The target is a tail terminator, a protein that caps the tail of a bacteriophage. Its site of interest is a largely helical surface bordered by strand and loop, where exposed aromatic rings and small nonpolar side chains lie among charged groups.

Target sequence, possibly one domain of the protein: MVELVVFPDVEAALVAYLKSRLTGVKVATKVPNPGGTNPPPIGKLVRVEAAGGSGRGLAMSKRLLIVQCWDTKSADAAALCERVAALVFAAQYDPAVPEIRGVTSVGEPASFPDPDTSLPRYQFSASLDVRGHITQ

Starting design, a helical minibinder of 81 residues: MRRARSRAIEEARLILERIGILPAYFLELARRKGLSSEEALRLANRAFEKAVSDPEAFVRILERYGDEEMVRRAKRVLGLQ

Computed backbone of the complex, before any changes:
Amino acid sequence: MVELVVFPDVEAALVAYLKSRLTGVKVATKVPNPGGTNPPPIGKLVRVEAAGGSGRGLAMSKRLLIVQCWDTKSADAAALCERVAALVFAAQYDPAVPEIRGVTSVGEPASFPDPDTSLPRYQFSASLDVRGHITQ
Amino acid sequence: MRRARSRAIEEARLILERIGILPAYFLELARRKGLSSEEALRLANRAFEKAVSDPEAFVRILERYGDEEMVRRAKRVLGLQ
């Protein structure tokens, strides 16, 4: 009889964690229309996007994520991105997100203005080790 | 190798929870002391490994880059003076 290993939705887990650690910041996995139909947000926005995985062990999966941070001013977007990068690194040590067992890399946040709107945006990539659960 | 690192991270997580250290707050303190993002991340990674393998070294890092309360709690939890 074969037991199934089920992996959690790492995007959802990270979004919930970031929401719990950030106030006044919208955190999501999707951004409506890359060009946006609304003016640049007055508040802060963080997007978490899965960019694939690189392997699966017995109960562990490595996941690559891209994290994007917007604000109305470039300096503020940069500061938000630095804070979010710190939180992503810290997730491996935070009991609030037990699914994340390791963060093996966090890229240096860099400016990547939104290509459609030129809105200030900083982003980084991160590699996470995610633990699966055996269903019974 | 990778499994050993994951176990070490789990042990560090429990120690940090017992001490009450918020890892993201430690990173903020390190940056206030002049470290770049990359430097602070490398420091935190090294420091939290030391929480498991070399508690005295861990406390010395907290004395330099952390705050007084972190140091006091870490010494108590780890049985150091």

The target's helices contribute R21 and a stretch from E82 to Y93 that includes A86, F89 and A90. Loop and strand residues between D94 and P109 complete the site. Each variant is built on the incumbent, the best design so far, and compared with it. All structures and changes in binding are computed, not measured.

L22D + E38R is predicted to leave the binder with a tighter hold on the target than the starting design has. The start cannot be placed reliably, so its contacts are unknown. In the variant, the binder's loop residue D22 forms a salt bridge with target R21, while R38 in its third helix only grazes target E108. The salt bridge is a plausible source of the gain, but neither substitution is isolated here. Both carry forward.

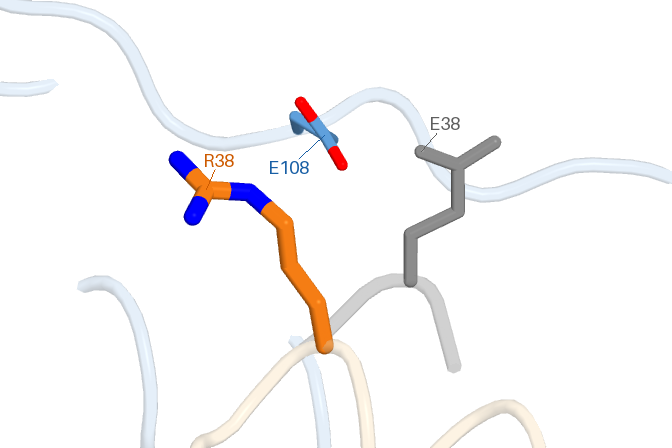
The binder's E38R substitution beside target E108, with the old side chain in gray, the new one in orange and the target in blue. Here and below, any dashes link polar atoms that lie close in one sampled model; some don't hold up in repeat predictions, and the text doesn't count them.

The P23M variant, set against the incumbent, is modelled as a far weaker binder. P23, in the binder's second helix, rests against target A90 and Y93, whereas methionine yields no dependable bound arrangement. Proline's compact, rigid ring may fit a space that a long, flexible chain cannot, and it may also shape the local backbone. P23 stays.

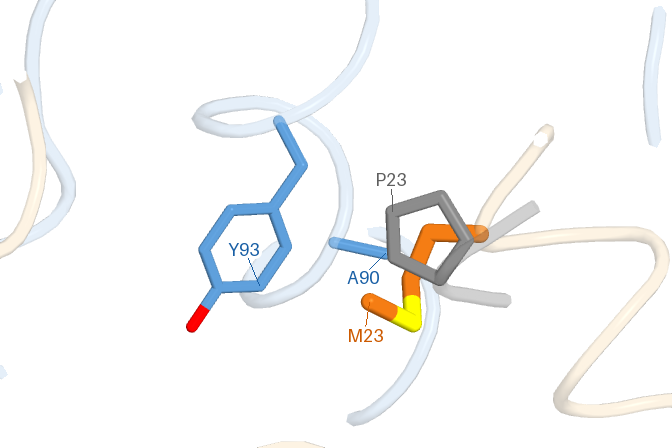
P23M with target A90 and Y93.

In the computation, D22K appears to compromise binding. The aspartate's salt bridge to target R21 disappears, and lysine finds no lasting partner. Placing a positive charge near an arginine probably exchanges attraction for repulsion, which suggests that the acid is useful in its own right. The incumbent keeps D22.

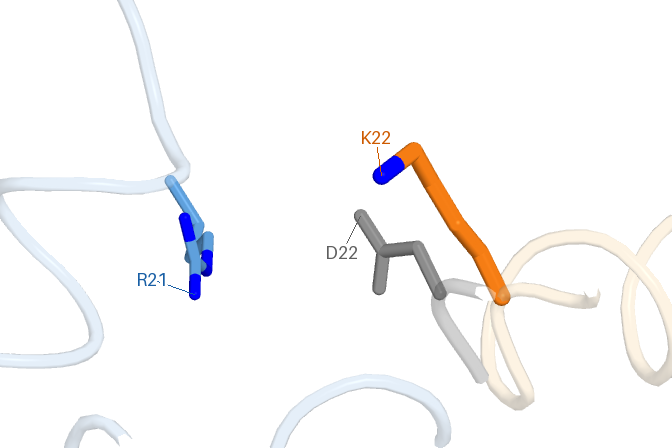
D22K with target R21.

The predicted affinity of R38N is classed as improved. Where arginine only brushes target E108, asparagine forms a hydrogen bond to it. Charge alone would recommend arginine beside a glutamate, but the shorter, neutral amide seems better placed to meet the acid. This variant becomes the incumbent.

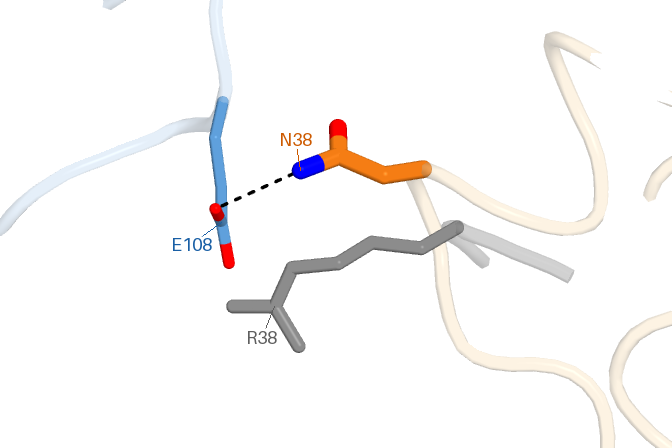
R38N with target E108.

With S37L, modelled binding to the target gets better. Serine, in the binder's third helix, is hydrogen-bonded to target E82. Leucine gives up that bond, lies against target V106 and P109, and comes with a backbone hydrogen bond to target E108. Covering this nonpolar patch is probably worth more than a serine bond for which water competes. L37 is retained.

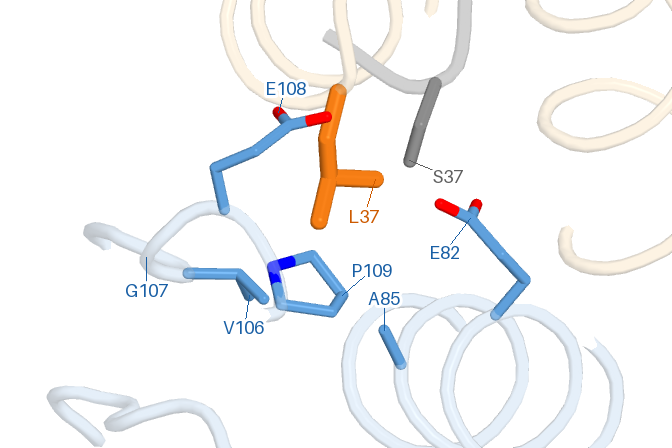
S37L among target E82, A85, V106, G107, E108 and P109.

In silico, the affinity of P23F declines steeply relative to the incumbent. Proline's fit against target A90 and Y93 gives way to a complex with no well-defined geometry. An aromatic ring might seem a natural partner for tyrosine, but as with methionine, extra bulk or lost backbone restraint apparently matters more. The variant is set aside.

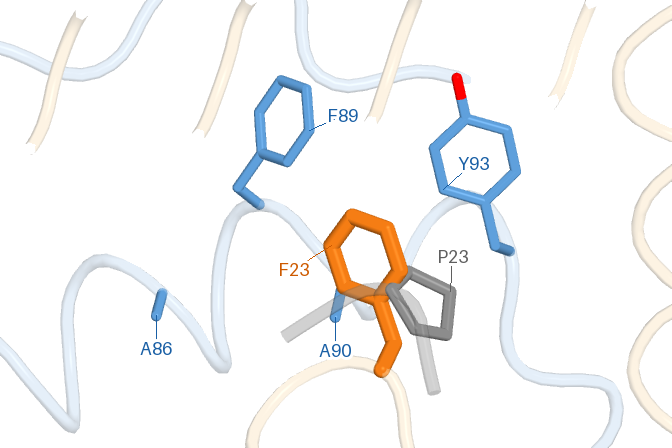
P23F with target A86, F89, A90 and Y93.

I9E + P23E leaves the predicted hold on the target far looser. In the incumbent, I9 of the first helix contacts target Q92 and Y93, and P23 contacts target A90 and Y93. The variant cannot be positioned with confidence. Burying acids around an aromatic ring is probably costly, since they must shed water without gaining a countercharge, though the share of each substitution is unknown. Neither is kept.

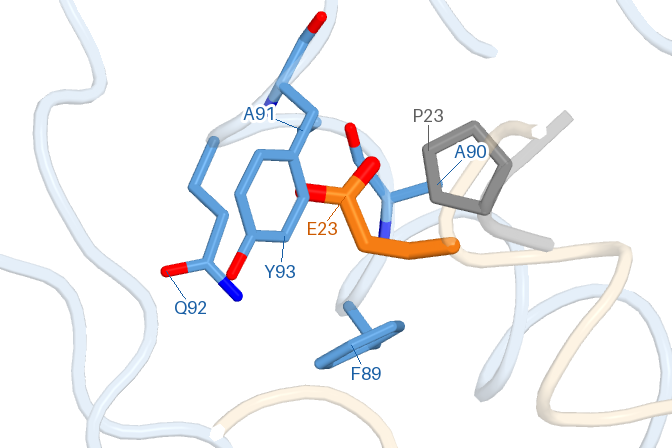
P23E, with the variant laid onto the earlier design's pose, beside target F89 through Y93.

Set against the incumbent, F48L is computed to be a much weaker binder. F48, in the binder's third helix, touches both F89 and Y93 of the target, while leucine reaches only Y93. A hydrogen bond from binder N38 to target E108, not steady in this incumbent, reappears without rescuing the variant. The broad phenyl ring seems to complement this aromatic patch better than a branched chain, and F48 remains.

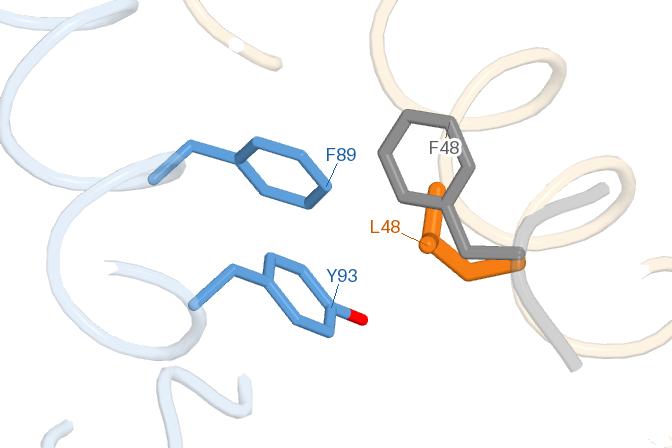
F48L with target F89 and Y93.

According to the model, I9M + A24L appears to compromise binding severely. The incumbent sets I9 against target Q92 and Y93, and A24 of its second helix against target A86 and L87. No reliable complex emerges for the variant. Methionine may lack the shape of isoleucine, or leucine may crowd the target helix, but the pair does not separate these possibilities. The incumbent stands.

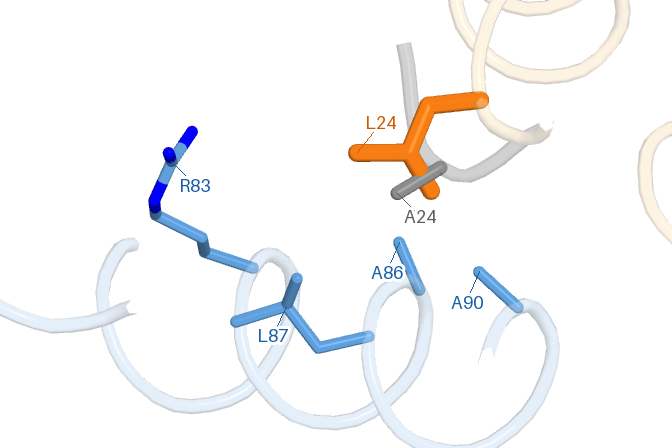
A24L with target R83, A86, L87 and A90.

Computed affinity for L41M falls in the improved class. Leucine, in the binder's third helix, contacts target F89, S105 and V106, and methionine keeps F89 and V106. Elsewhere, binder R13 gains hydrogen bonds to the backbone of target A91 and V97. The unbranched chain may let the binder settle slightly differently, so that the benefit arises partly at another helix. M41 joins the incumbent.

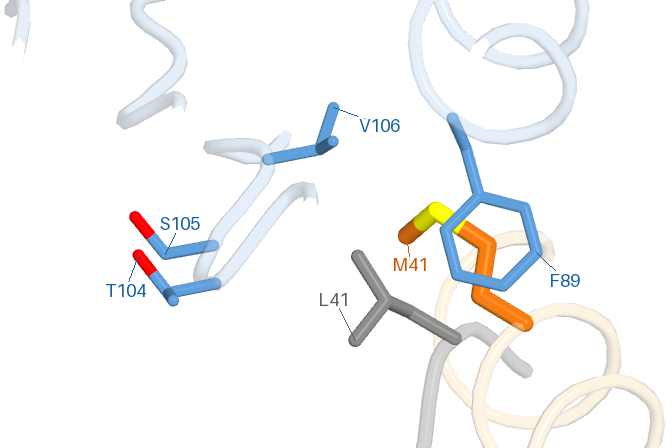
L41M with target F89, T104, S105 and V106.

As for A24W, predicted binding stays about where it was. In this incumbent, alanine makes only glancing contact with target R21, L87 and A90, whereas tryptophan spreads across target R21, R83, A86 and L87. The position evidently has room for a large ring, but the contacts do not explain why the added packing brings no gain. A24 is kept.

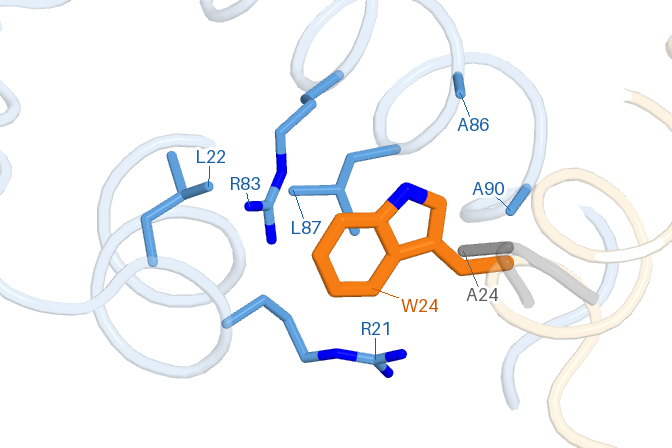
A24W among target R21, L22, R83, A86, L87 and A90.

The modelled affinity of L16G + F48V falls far below that of the incumbent. L16 in the binder's first helix and F48 in its third both lean on target Y93, and without them the placement of the binder is uncertain. Both substitutions remove nonpolar surface, and glycine also tends to destabilize helices. Either could undo the enclosure around the tyrosine, and neither carries forward.

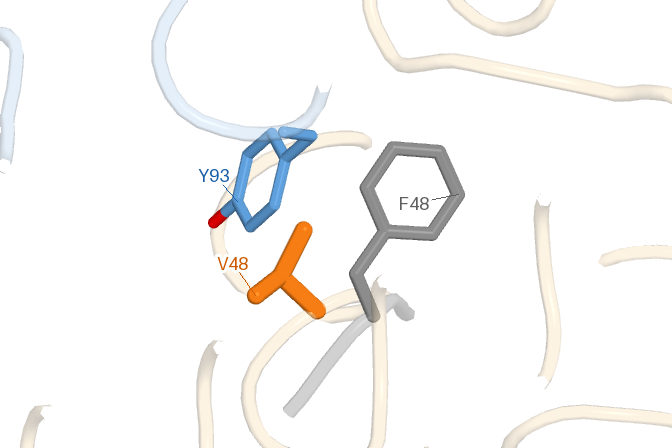
F48V, with the variant laid onto the earlier design's pose, beside target Y93.

L16R + P23I is expected to loosen the binder's hold greatly. Arginine still touches target Y93, as leucine does, but isoleucine lies on target F89 and A90 in place of proline's A90 and Y93. The binder also loses I9's contact with target Y93, R13's with target D94 and D22's salt bridge to target R21. This suggests a disturbance that spreads along the interface, although it cannot be assigned to one substitution. The incumbent is unchanged.

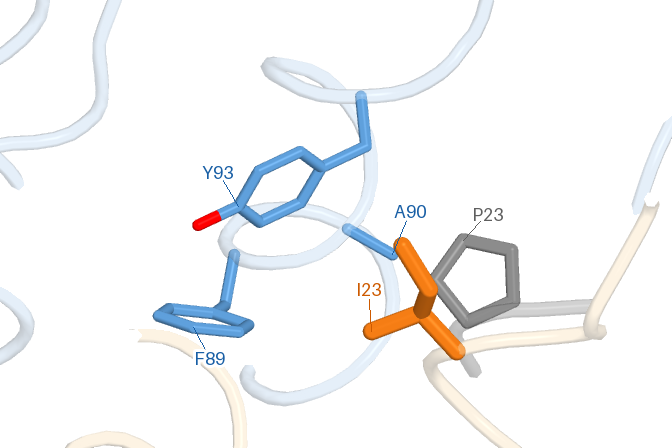
P23I with target F89, A90 and Y93.

The A44Q variant is predicted to be a far weaker binder than the incumbent. Both residues meet target F89 from the binder's third helix. With glutamine, binder A24 gains contact with target A86, and binder E28 lies against target R83 in a salt bridge, but L37 leaves target P109. A larger polar group in a close-fitting spot may tilt the binder, at a cost the new contacts do not repay. A44 stays.

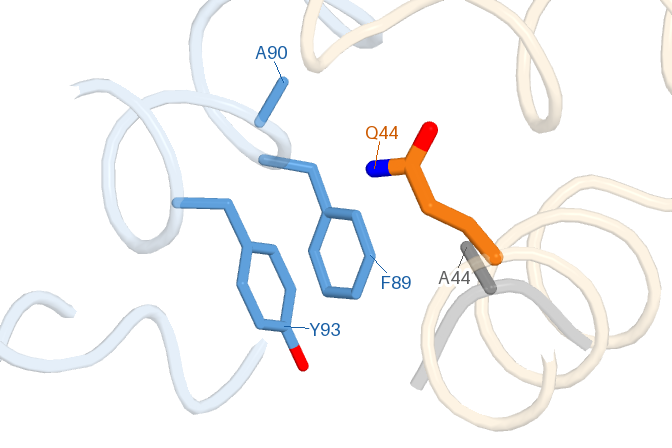
A44Q with target F89, A90 and Y93.

By the calculation, S6Y + R13D appears to impair binding. In the binder's first helix, S6 only skims target R101, and tyrosine makes no persistent contact. R13 hydrogen-bonds to the backbone of target A91, Q92, V97 and I100 and lies along Y93 and D94, while aspartate keeps only the Y93 contact. The binder shifts, its A12 leaving target Y93 as A24 meets target A86 and L87 and E28 meets A86. Aspartate cannot donate to backbone carbonyls as arginine can, which is a likely cause, though S6Y may contribute. Both are dropped.

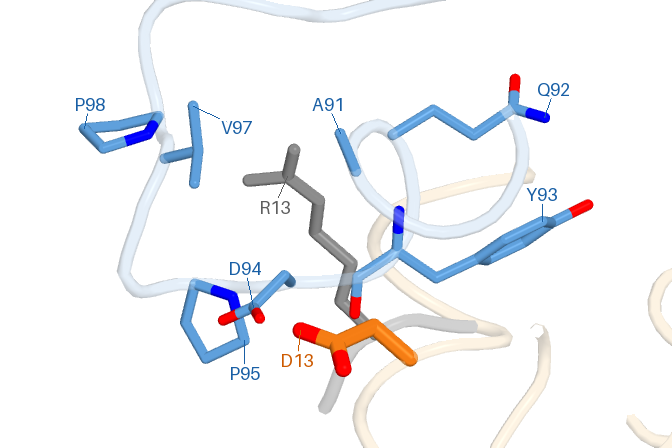
R13D among target A91, Q92, Y93, D94, P95, V97 and P98.

Predicted affinity for D22N + M41L is classed as compromised. Neutral asparagine loses the salt bridge to target R21 and forms nothing stable in its place. Leucine, like methionine, touches target F89 and V106, but binder R13 loses its contact with target D94 and its hydrogen bonds to the backbone of A91 and V97. Those are the bonds that appear with L41M, which supports a link between the binder's positions 41 and 13, though either substitution could account for the decline. The incumbent is retained.

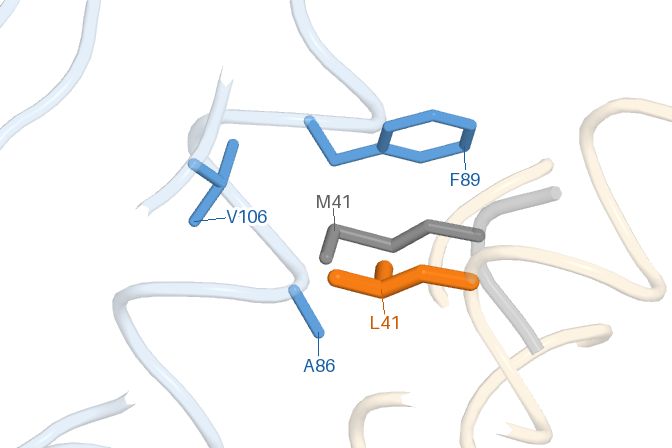
M41L with target A86, F89 and V106.

The best design overall is the incumbent established by L41M. It differs from the start by L22D + S37L + E38N + L41M, is predicted to bind far better, and has a confidently modelled interface.

Final sequence: MRRARSRAIEEARLILERIGIDPAYFLELARRKGLSLNEAMRLANRAFEKAVSDPEAFVRILERYGDEEMVRRAKRVLGLQ

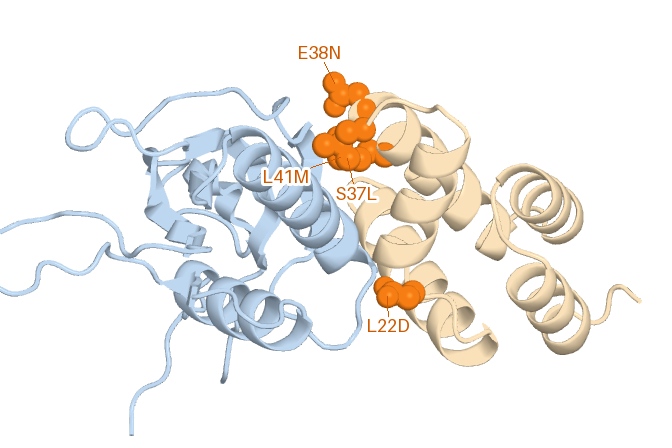
The whole final complex, with the target in pale blue, the binder in pale orange and the side chains that differ from the start as orange spheres.

The predictions favor a binder that closely surrounds the target's two exposed rings. Target Y93 is enclosed by the binder's I9, A12, R13, L16, P23 and F48, with a hydrogen bond from N45. Target F89 is covered by the binder's L27, M41, A44 and N45. Shape seems to count as much as nonpolar character: the preferred binder residues are a compact proline at 23, a flexible methionine at 41, a small alanine at 44 and an aromatic ring at 48.

Around this core, the favored binder has an acid at 22 for target R21, a leucine at 37 for target P109, and a long hydrogen-bond donor at 13 for the target backbone. Its R31 also pairs with target E82, although no variant tests that contact. Asparagine is preferred to arginine at 38, even though its bond to target E108 does not persist in the final model, and position 24 accepts tryptophan without benefit. The predictions argue against replacing P23, putting a larger polar residue at 44, shrinking F48 or reversing the charge at 22. With less certainty, because the evidence comes from paired substitutions, they also disfavor giving up R13 or bringing new charges into the nonpolar shell around target Y93.